Researcher: The target is a bacterial Fic family protein, with this sequence: MTFPVSEQVTEQVKKLVKVLDKEMDRQEIQNKLGLSHRENFRSNYLKPALNVGFVEMTIPDKPNSSLQKYRLTILGKQLKGKL

The starting antibody Fv, numbered sequentially along each chain, is: VH: DVQLQESGPSLVKPSQTLSLTCSVTGDSMTSGLKSWIRKFPGNRLEYMGFVYDEILIYYNPSLKSRISITRDTSKNQYYLDLNSVTTEDTATYYCANGKLDYWGQGTLVTVSA VL: DIVLTQSPATLSVTPGNSVSLSCRASQSIDIYLHWYQQKSHESPRLLIKYSKVLESGIPSRFSGSGSGTDFTLSINSVETEDFGMYFCQQSDELPLTFGGGTKLEIK

Computed backbone of the complex, before any changes:
Amino acid sequence: MTFPVSEQVTEQVKKLVKVLDKEMDRQEIQNKLGLSHRENFRSNYLKPALNVGFVEMTIPDKPNSSLQKYRLTILGKQLKGKL
Amino acid sequence: DVQLQESGPSLVKPSQTLSLTCSVTGDSMTSGLKSWIRKFPGNRLEYMGFVYDEILIYYNPSLKSRISITRDTSKNQYYLDLNSVTTEDTATYYCANGKLDYWGQGTLVTVSA
Amino acid sequence: DIVLTQSPATLSVTPGNSVSLSCRASQSIDIYLHWYQQKSHESPRLLIKYSKVLESGIPSRFSGSGSGTDFTLSINSVETEDFGMYFCQQSDELPLTFGGGTKLEIK
């Protein structure tokens, strides 16, 4: 039996991509995912999605801005359409 | 440090299939998404499409069913096939990462009888 | 498709002077506009991402500005190594599209 050599998008990243619509701040995304723990959200959902390139910041020159929002990249939109 | 290198024929006859290979070397801890872009005479650039895996693939509608982008992860290679070429497909072909931050050096393909 | 219109087509400048290159989009693309340099016989080189974020390793004499439909690449005190083609590229919609380019040449 051979496991596929998977590129793999985690289930957490898929869930993030599914709920992300237009532009949402961190709190809005966490609320839609039902997540209360900020570190769990950042480490297991947001950072991986940013790193793979499915999500991007709206204020990329100020990553820690309190006005920061997130949107799906063109890749993220393609992934969402197949979920 | 990631490097991309295009290879394939430099001359293809009309109606044939243009087939190119992108070989990737160096540290590639990213998703492995690869794009193909071409530059026509006169400096017009056209985004052709990308492959991420067997499911997540995009083709520019301008190329319709003529284009296929595939990969072989065991060889760390990505492939472009463009069917039914005409002289209008003469261009320099590039492969690049999905963010278009790393590009190969490009390979000129001439379509001529 | 989103059309990017670059102007001028050619820009002649004496080294040491400053220049600005324009890119206009056919619809709003927010900040999702990137700038590339391409010298003869070389591949494109990313300079600026997201309208104004300087790519690592790019000299600080390069800067970008704009949002929506109007974008500018600025080169302060042009050096001889800066001559070549400059392209803008949008990542707001598929297909990704490029501008027609501005040739920066020595005056």
């Amino acid at each position: 039996m051979t496991f596929p050599v998977s590129e793999q998008v985690t289930e957490q990243v898929k869930k993030l991509v599914k709920v992300l619509d237009k532009e949402m701040d961190r709190q809005e995304i966490q609320n839609k995912l039902g997540l209360s723990h900020r570190e769990n959200f950042r480490s297991n959902y947001l950072k991986p999605a940013l790193n793979v390139g499915f999500v991007e910041m709206t204020i990329p020159d100020k990553p820690n801005s309190s006005l920061q929002k997130y949107r799906l990249t063109i890749l993220g939109k393609q992934l969402k359409g197949k979920l | 440090d990631v490097q991309l290198q295009e290879s394939g024929p430099s001359l293809v006859k009309p109606s044939q299939t243009l087939s190119l290979t992108c070989s990737v070397t160096g540290d590639s801890m990213t998703s492995g998404l690869k794009s193909w872009i071409r530059k026509f005479p006169g400096n017009r650039l056209e985004y052709m499409g990308f492959v991420y895996d067997e499911i997540l693939i995009y083709y520019n509608p301008s190329l319709k069913s003529r284009i296929s982008i595939t990969r072989d992860t065991s060889k760390n290679q990505y492939y472009l096939d463009l069917n039914s070429v005409t002289t209008e497909d003469t261009a320099t072909y590039y492969c690049a990462n999905g963010k278009l931050d790393y590009w190969g050096q490009g390979t000129l393909v001439t379509v001529s009888a | 498709d989103i059309v990017l219109t670059q102007s001028p087509a050619t820009l002649s400048v004496t080294p040491g002077n400053s220049v600005s290159l324009s890119c206009r989009a056919s619809q709003s693309i927010d900040i999702y506009l990137h700038w590339y340099q391409q010298k003869s016989h070389e591949s494109p080189r990313l300079l600026i991402k997201y309208s104004k974020v300087l790519e690592s390793g790019i000299p600080s004499r390069f800067s970008g500005s704009g949002s929506g439909t109007d974008f500018t690449l600025s080169i302060n005190s042009v050096e001889t190594e800066d001559f070549g083609m400059y392209f803008c590229q949008q990542s707001d919609e598929l297909p990704l599209t490029f501008g027609g380019g501005t040739k920066l040449e020595i005056k």

Modeller: All structures and binding effects here are a model's predictions, not measurements.

Researcher: Light Asp30 sits near the target's like-charged Glu23, while light Tyr50 hydrogen-bonds to target Glu56 and rests on Pro60. Should light D30G+Y50R be avoided?

Modeller: Not necessarily; it's predicted to be neutral, so the starting design remains the reference. The binder shifts, Gly30 makes no stable contact, and Arg50 only grazes Pro60. Relief of charge repulsion may offset the lost hydrogen bond.

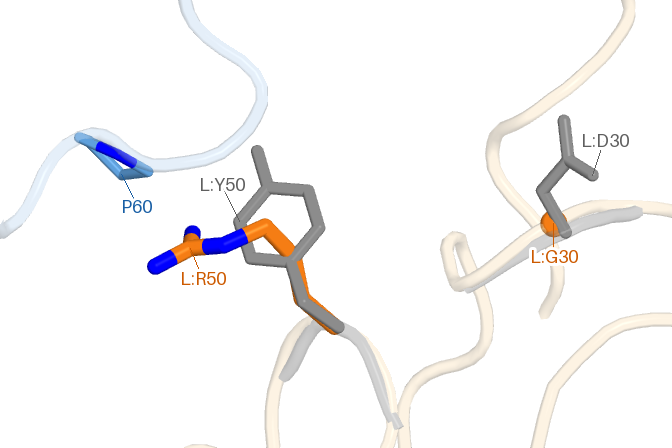
Light D30G+Y50R near target Pro60, with the old binder overlaid on the new pose, old side chains gray, new ones orange and target residues blue. Here and below, any dashes link polar atoms that lie close in one sampled model; the text counts only contacts that most of the models share.

Researcher: Heavy Leu33 touches target Leu75, and light Lys52 forms a salt bridge with target Asp61. Would heavy L33T + light Y50M+K52G bind better or worse?

Modeller: Far worse than the reference, by prediction. No reliable binding arrangement emerges. Shrinking a hydrophobic contact while removing two polar partners may be too much at once.

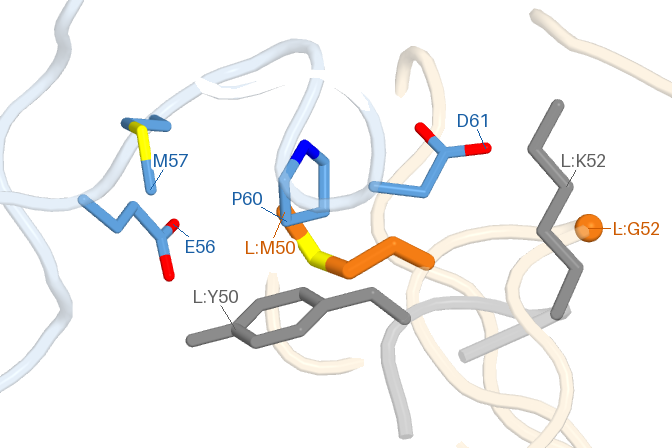
Light Y50M+K52G with target Glu56, Met57, Pro60 and Asp61.

Researcher: In light CDR3, Leu96 lies against target Ile74, which Ser91 and Glu93 only brush. Is light S91V+E93L+L96Y expected to enhance or reduce affinity?

Modeller: It's expected to reduce it sharply. Again the model cannot place the binder confidently. Added bulk could crowd Ile74, but no single mutation can be blamed.

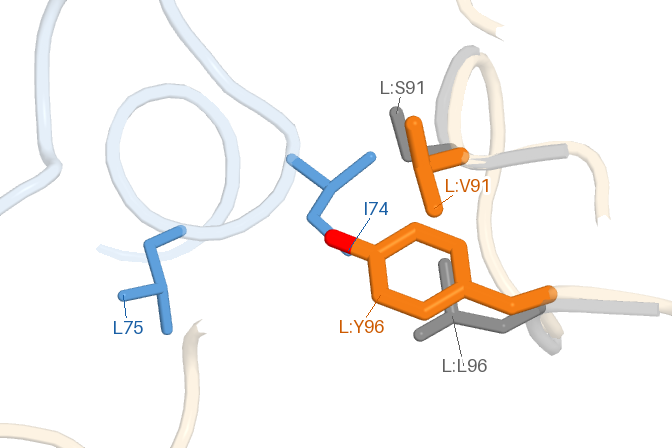
Light S91V+L96Y overlaid on the earlier design's pose, beside target Ile74 and Leu75.

Researcher: Light Asp92 makes a salt bridge with target Arg71. What is the net effect of light D92E+L96I?

Modeller: A large predicted gain, making this the reference. Glu92 keeps the bridge and Ile96 stays on Ile74. Elsewhere, heavy Lys99 gains a hydrogen bond to the target's Asn51 backbone and contact with Gly53, though heavy Ile55 loses a backbone bond to target Lys82. These conservative swaps may seat the binder better, but their contributions aren't separable.

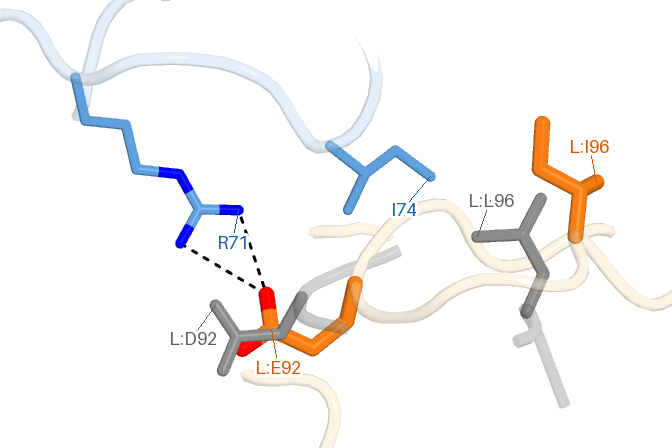
Light D92E+L96I with target Arg71 and Ile74.

Researcher: In heavy CDR2, Phe50 contacts target Leu75 and Gln78, Tyr52 contacts Phe54 and Leu79, and Leu56 contacts Gln78, Leu79 and Lys82. Would heavy F50I+Y52K+L56N hurt?

Modeller: Yes, it's predicted to hurt. Ile50 keeps only Leu75, Lys52 turns to target Val9 and the Glu7 backbone, and Asn56 makes a backbone hydrogen bond to Lys82. Those polar bonds probably don't repay the lost packing on Phe54 and Leu79.

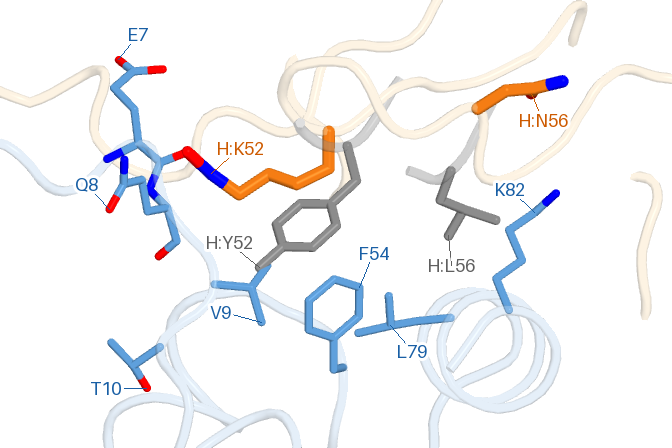
Heavy Y52K+L56N among target Glu7, Gln8, Val9, Thr10, Phe54, Leu79 and Lys82.

Researcher: Heavy Asp53 skims target Thr10, light Tyr50 engages Glu56 and Pro60, and light Leu94 touches Ile74 and Gln78. Should heavy D53R + light Y50H+L94Y be avoided?

Modeller: Yes, predicted binding drops steeply. Arg53 reaches target Glu7 and Gln8, His50 still bonds to Glu56 but packs only against Pro60, and Tyr94 keeps both partners. Heavy Phe50 loses Gln78 and heavy Lys99 loses Gly53, though these modest changes don't fully explain the drop.

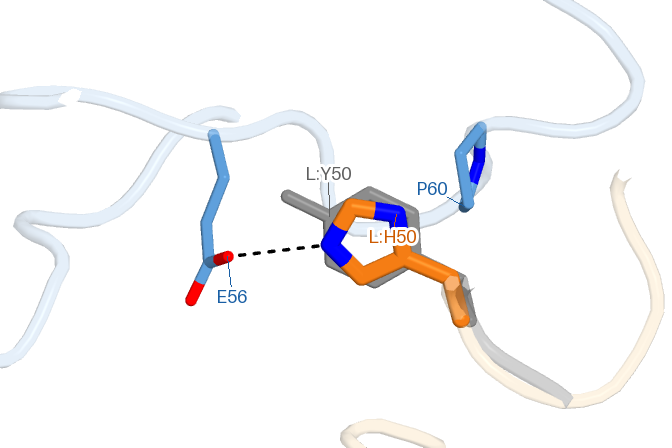
Light Y50H beside target Glu56 and Pro60.

Researcher: Would heavy F50R alone, replacing the ring on target Leu75 and Gln78, bind better or worse?

Modeller: It's modelled as far worse. Arg50 still touches Leu75 and hydrogen-bonds to Gln78, while light Leu94 loses Gln78. Burying a charge beside a leucine probably costs more than the hydrogen bond returns.

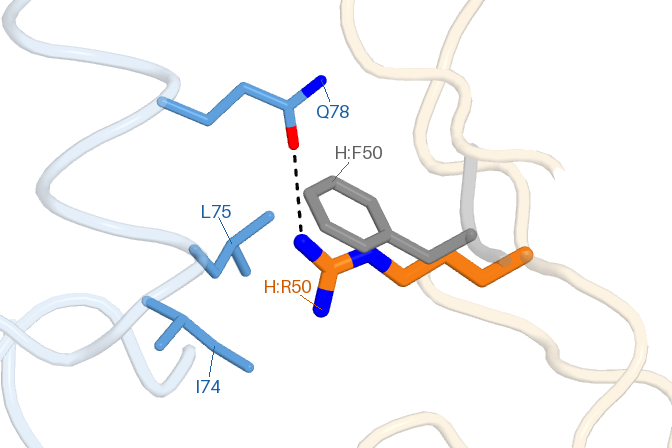
Heavy F50R with target Ile74, Leu75 and Gln78.

Researcher: Heavy Leu33 now touches target Phe54 and Leu75, and light Ser91 still brushes Ile74. Is heavy L33F + light Y50R+S91I expected to be enhancing or reducing?

Modeller: Expected to be strongly reducing. Ile91 meets Ile74, but Phe33 loses Phe54 and Arg50 loses Glu56. The binder shifts, and heavy Lys99 leaves target Asn51 and Gly53. Light Y50R was tolerated in an earlier combination, so the extra bulk at the other two positions may be responsible.

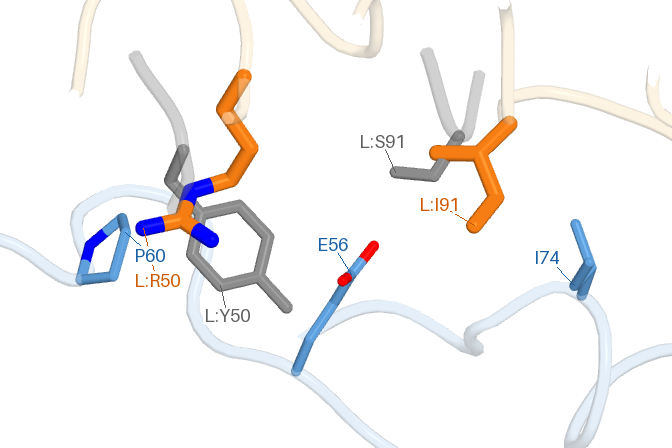
Light Y50R+S91I with target Glu56, Pro60 and Ile74.

Researcher: Heavy Tyr52 lies against target Phe54 and Leu79. What is the net effect of heavy Y52I?

Modeller: A predicted net gain, and it becomes the reference. Ile52 keeps both contacts as the binder repositions. Heavy Asp53 now touches target Gln8 and bonds to the Val9 backbone, and heavy Ile55 takes over Leu79 from heavy Leu56. A smaller, still hydrophobic side chain seems to let the loop settle closer.

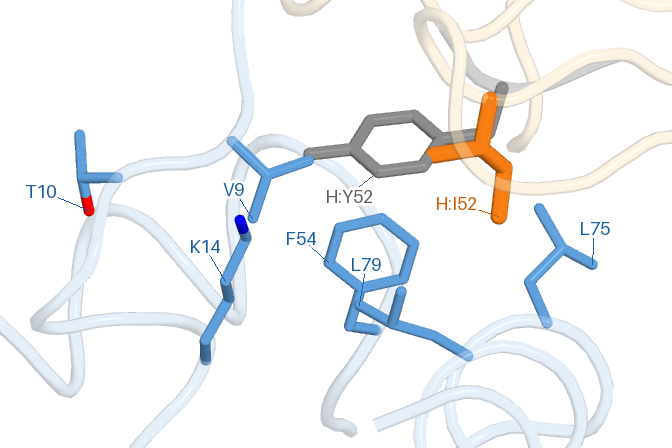
Heavy Y52I among target Val9, Thr10, Lys14, Phe54, Leu75 and Leu79.

Researcher: Heavy Asp53 has those contacts with Gln8 and Val9, while light Tyr32 touches target Glu56 and hydrogen-bonds to Arg71. Would heavy D53E + light Y32F hurt?

Modeller: No, the prediction shows no real effect, and the reference stays. Glu53 adds a bond to the Gln8 backbone but approaches the target's negative Glu7. Phe32 keeps its packing without the hydrogen bond. Gains and losses plausibly cancel.

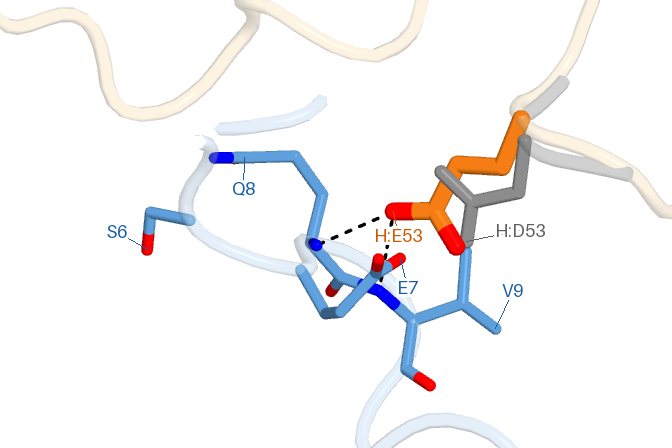
Heavy D53E beside target Ser6, Glu7, Gln8 and Val9.

Researcher: Light Ile31 rests on target Pro60. Should light I31K be avoided?

Modeller: Not necessarily; it's computed to be neutral, and isn't carried forward. Lys31 contacts target Thr58 and Pro60 and bonds to the Thr58 backbone. That bond may be too exposed to water to add much.

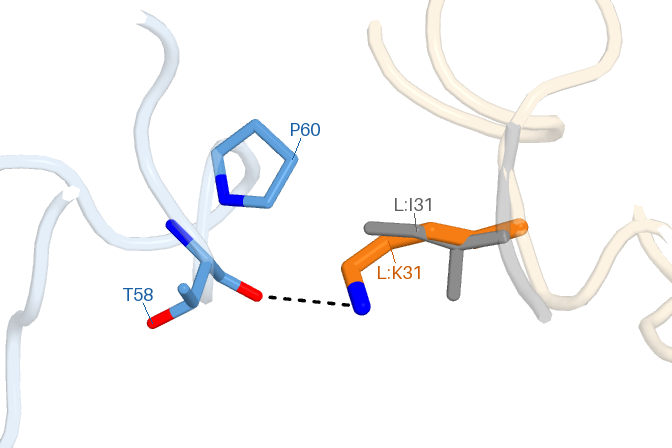
Light I31K with target Thr58 and Pro60.

Researcher: Heavy Leu33 covers target Phe54 and Leu75, light Tyr32 engages Glu56 and Arg71, and light Ile96 touches Ile74. Would heavy L33I + light Y32H+I96F bind better or worse?

Modeller: Better, by prediction, so this is the new reference. Ile33 adds target Val52, Phe96 adds Leu75, and His32 hydrogen-bonds to Glu56. The Arg71 salt bridge passes from light Glu92 to light Asp30. Fuller hydrophobic coverage is a likely reason, though the three mutations share the credit.

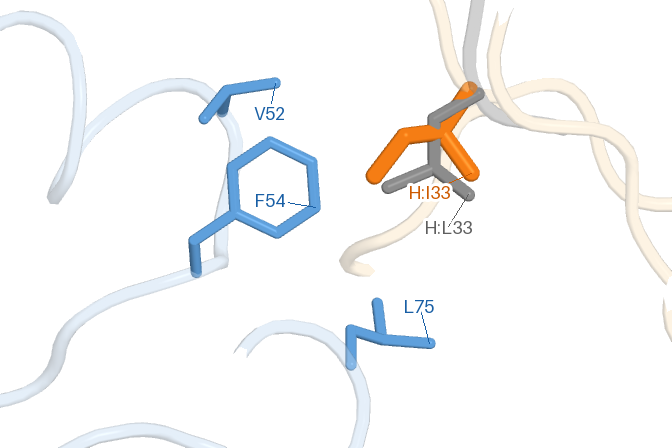
Heavy L33I against target Val52, Phe54 and Leu75.

Researcher: Heavy Ile52 now touches target Phe54, and light Ile31 remains on Pro60. Is heavy I52M + light I31T expected to be enhancing or reducing?

Modeller: Expected to be neither, so the reference holds. Met52 keeps Phe54 and adds target Val9, while Thr31 has no lasting contact. Nearby contacts reshuffle in both directions. Methionine apparently supplies the same hydrophobic character, and light position 31 seems undemanding.

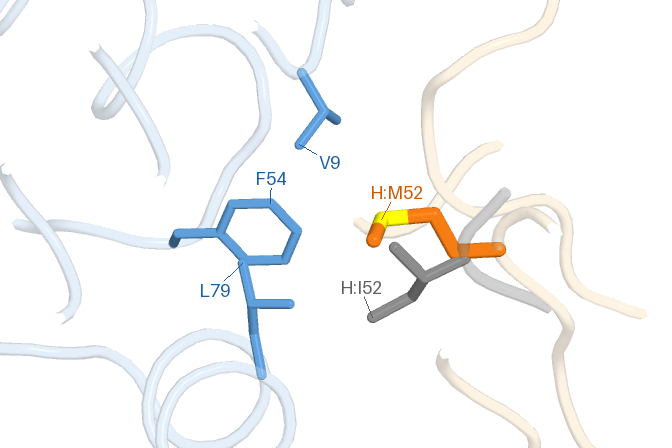
Heavy I52M with target Val9, Phe54 and Leu79.

Researcher: Heavy Leu56 contacts target Gln78 and Lys82, light Ser91 skims Ile74, and light Leu94 touches Ile74 and Gln78. What is the net effect of heavy L56Y + light S91G+L94I?

Modeller: No net effect is predicted, and the reference is unchanged. Tyr56 keeps both partners and adds a hydrogen bond to Gln78, Ile94 keeps its contacts, and Gly91 remains marginal. Preserved packing probably explains the tolerance.

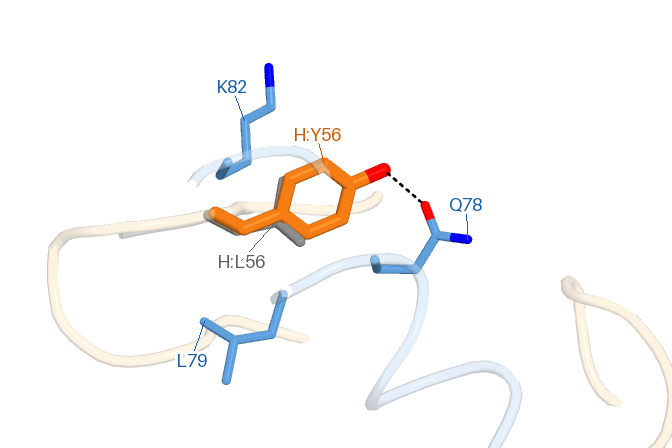
Heavy L56Y near target Gln78, Leu79 and Lys82.

Researcher: Heavy Ile55 lies on target Leu79 and Lys82, heavy Gly98 grazes Leu75, and light Phe96 covers Ile74 and Leu75. Would heavy I55Q+G98R + light F96N hurt?

Modeller: Yes, it's predicted to hurt badly. Gln55 has only a backbone bond to Lys82, and Asn96 loses stable contact. Arg98 reaches target Gly53, Leu75 and the Val52 backbone, but the binder shifts, and heavy Phe50 and Leu56 lose Gln78. Polar groups again seem poor substitutes on this hydrophobic surface.

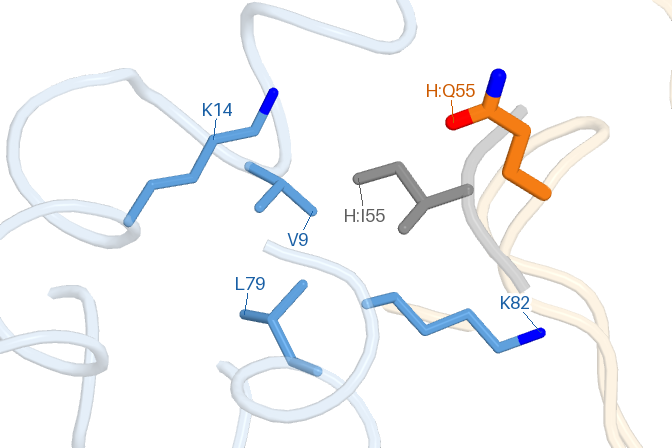
Heavy I55Q with target Val9, Lys14, Leu79 and Lys82.

Researcher: Which design is best overall?

Modeller: The one carrying heavy L33I+Y52I and light Y32H+D92E+L96F. It has a confidently modelled interface and is predicted to bind far better than the start.

Its sequence is: VH: DVQLQESGPSLVKPSQTLSLTCSVTGDSMTSGIKSWIRKFPGNRLEYMGFVIDEILIYYNPSLKSRISITRDTSKNQYYLDLNSVTTEDTATYYCANGKLDYWGQGTLVTVSA VL: DIVLTQSPATLSVTPGNSVSLSCRASQSIDIHLHWYQQKSHESPRLLIKYSKVLESGIPSRFSGSGSGTDFTLSINSVETEDFGMYFCQQSEELPFTFGGGTKLEIK

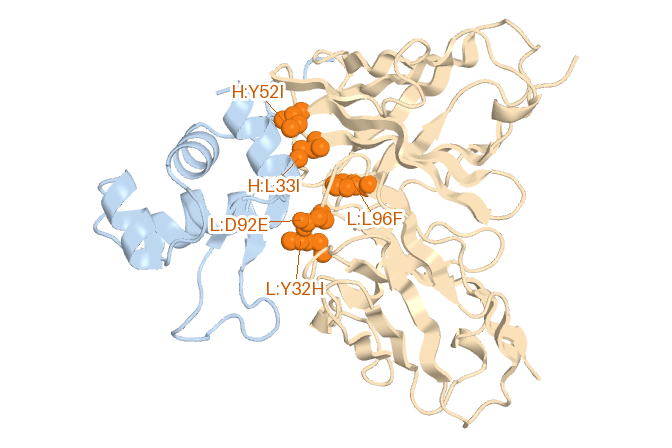
The final complex, with the target pale blue, the binder pale orange and side chains that differ from the start as orange spheres.

Researcher: What does this target want from a binder?

Modeller: The predictions favor hydrophobic coverage of target Val52, Phe54 and the helix bearing Ile74, Leu75 and Leu79. That means isoleucine at heavy 33, isoleucine or methionine at heavy 52, phenylalanine at heavy 50 and light 96, and nonpolar packing from heavy 55, heavy 56 and light 94.

Around that core, they favor polar partners: light His32 and Tyr50 for target Glu56, a light-chain acid for Arg71, light Lys52 for Asp61, and heavy Lys99 for the Asn51 backbone. Light 31 tolerates variety.

They disfavor arginine at heavy 50 and trading hydrophobic packing for extra hydrogen bonds. Light 91 is probably best kept small, although that evidence comes only from combined mutations.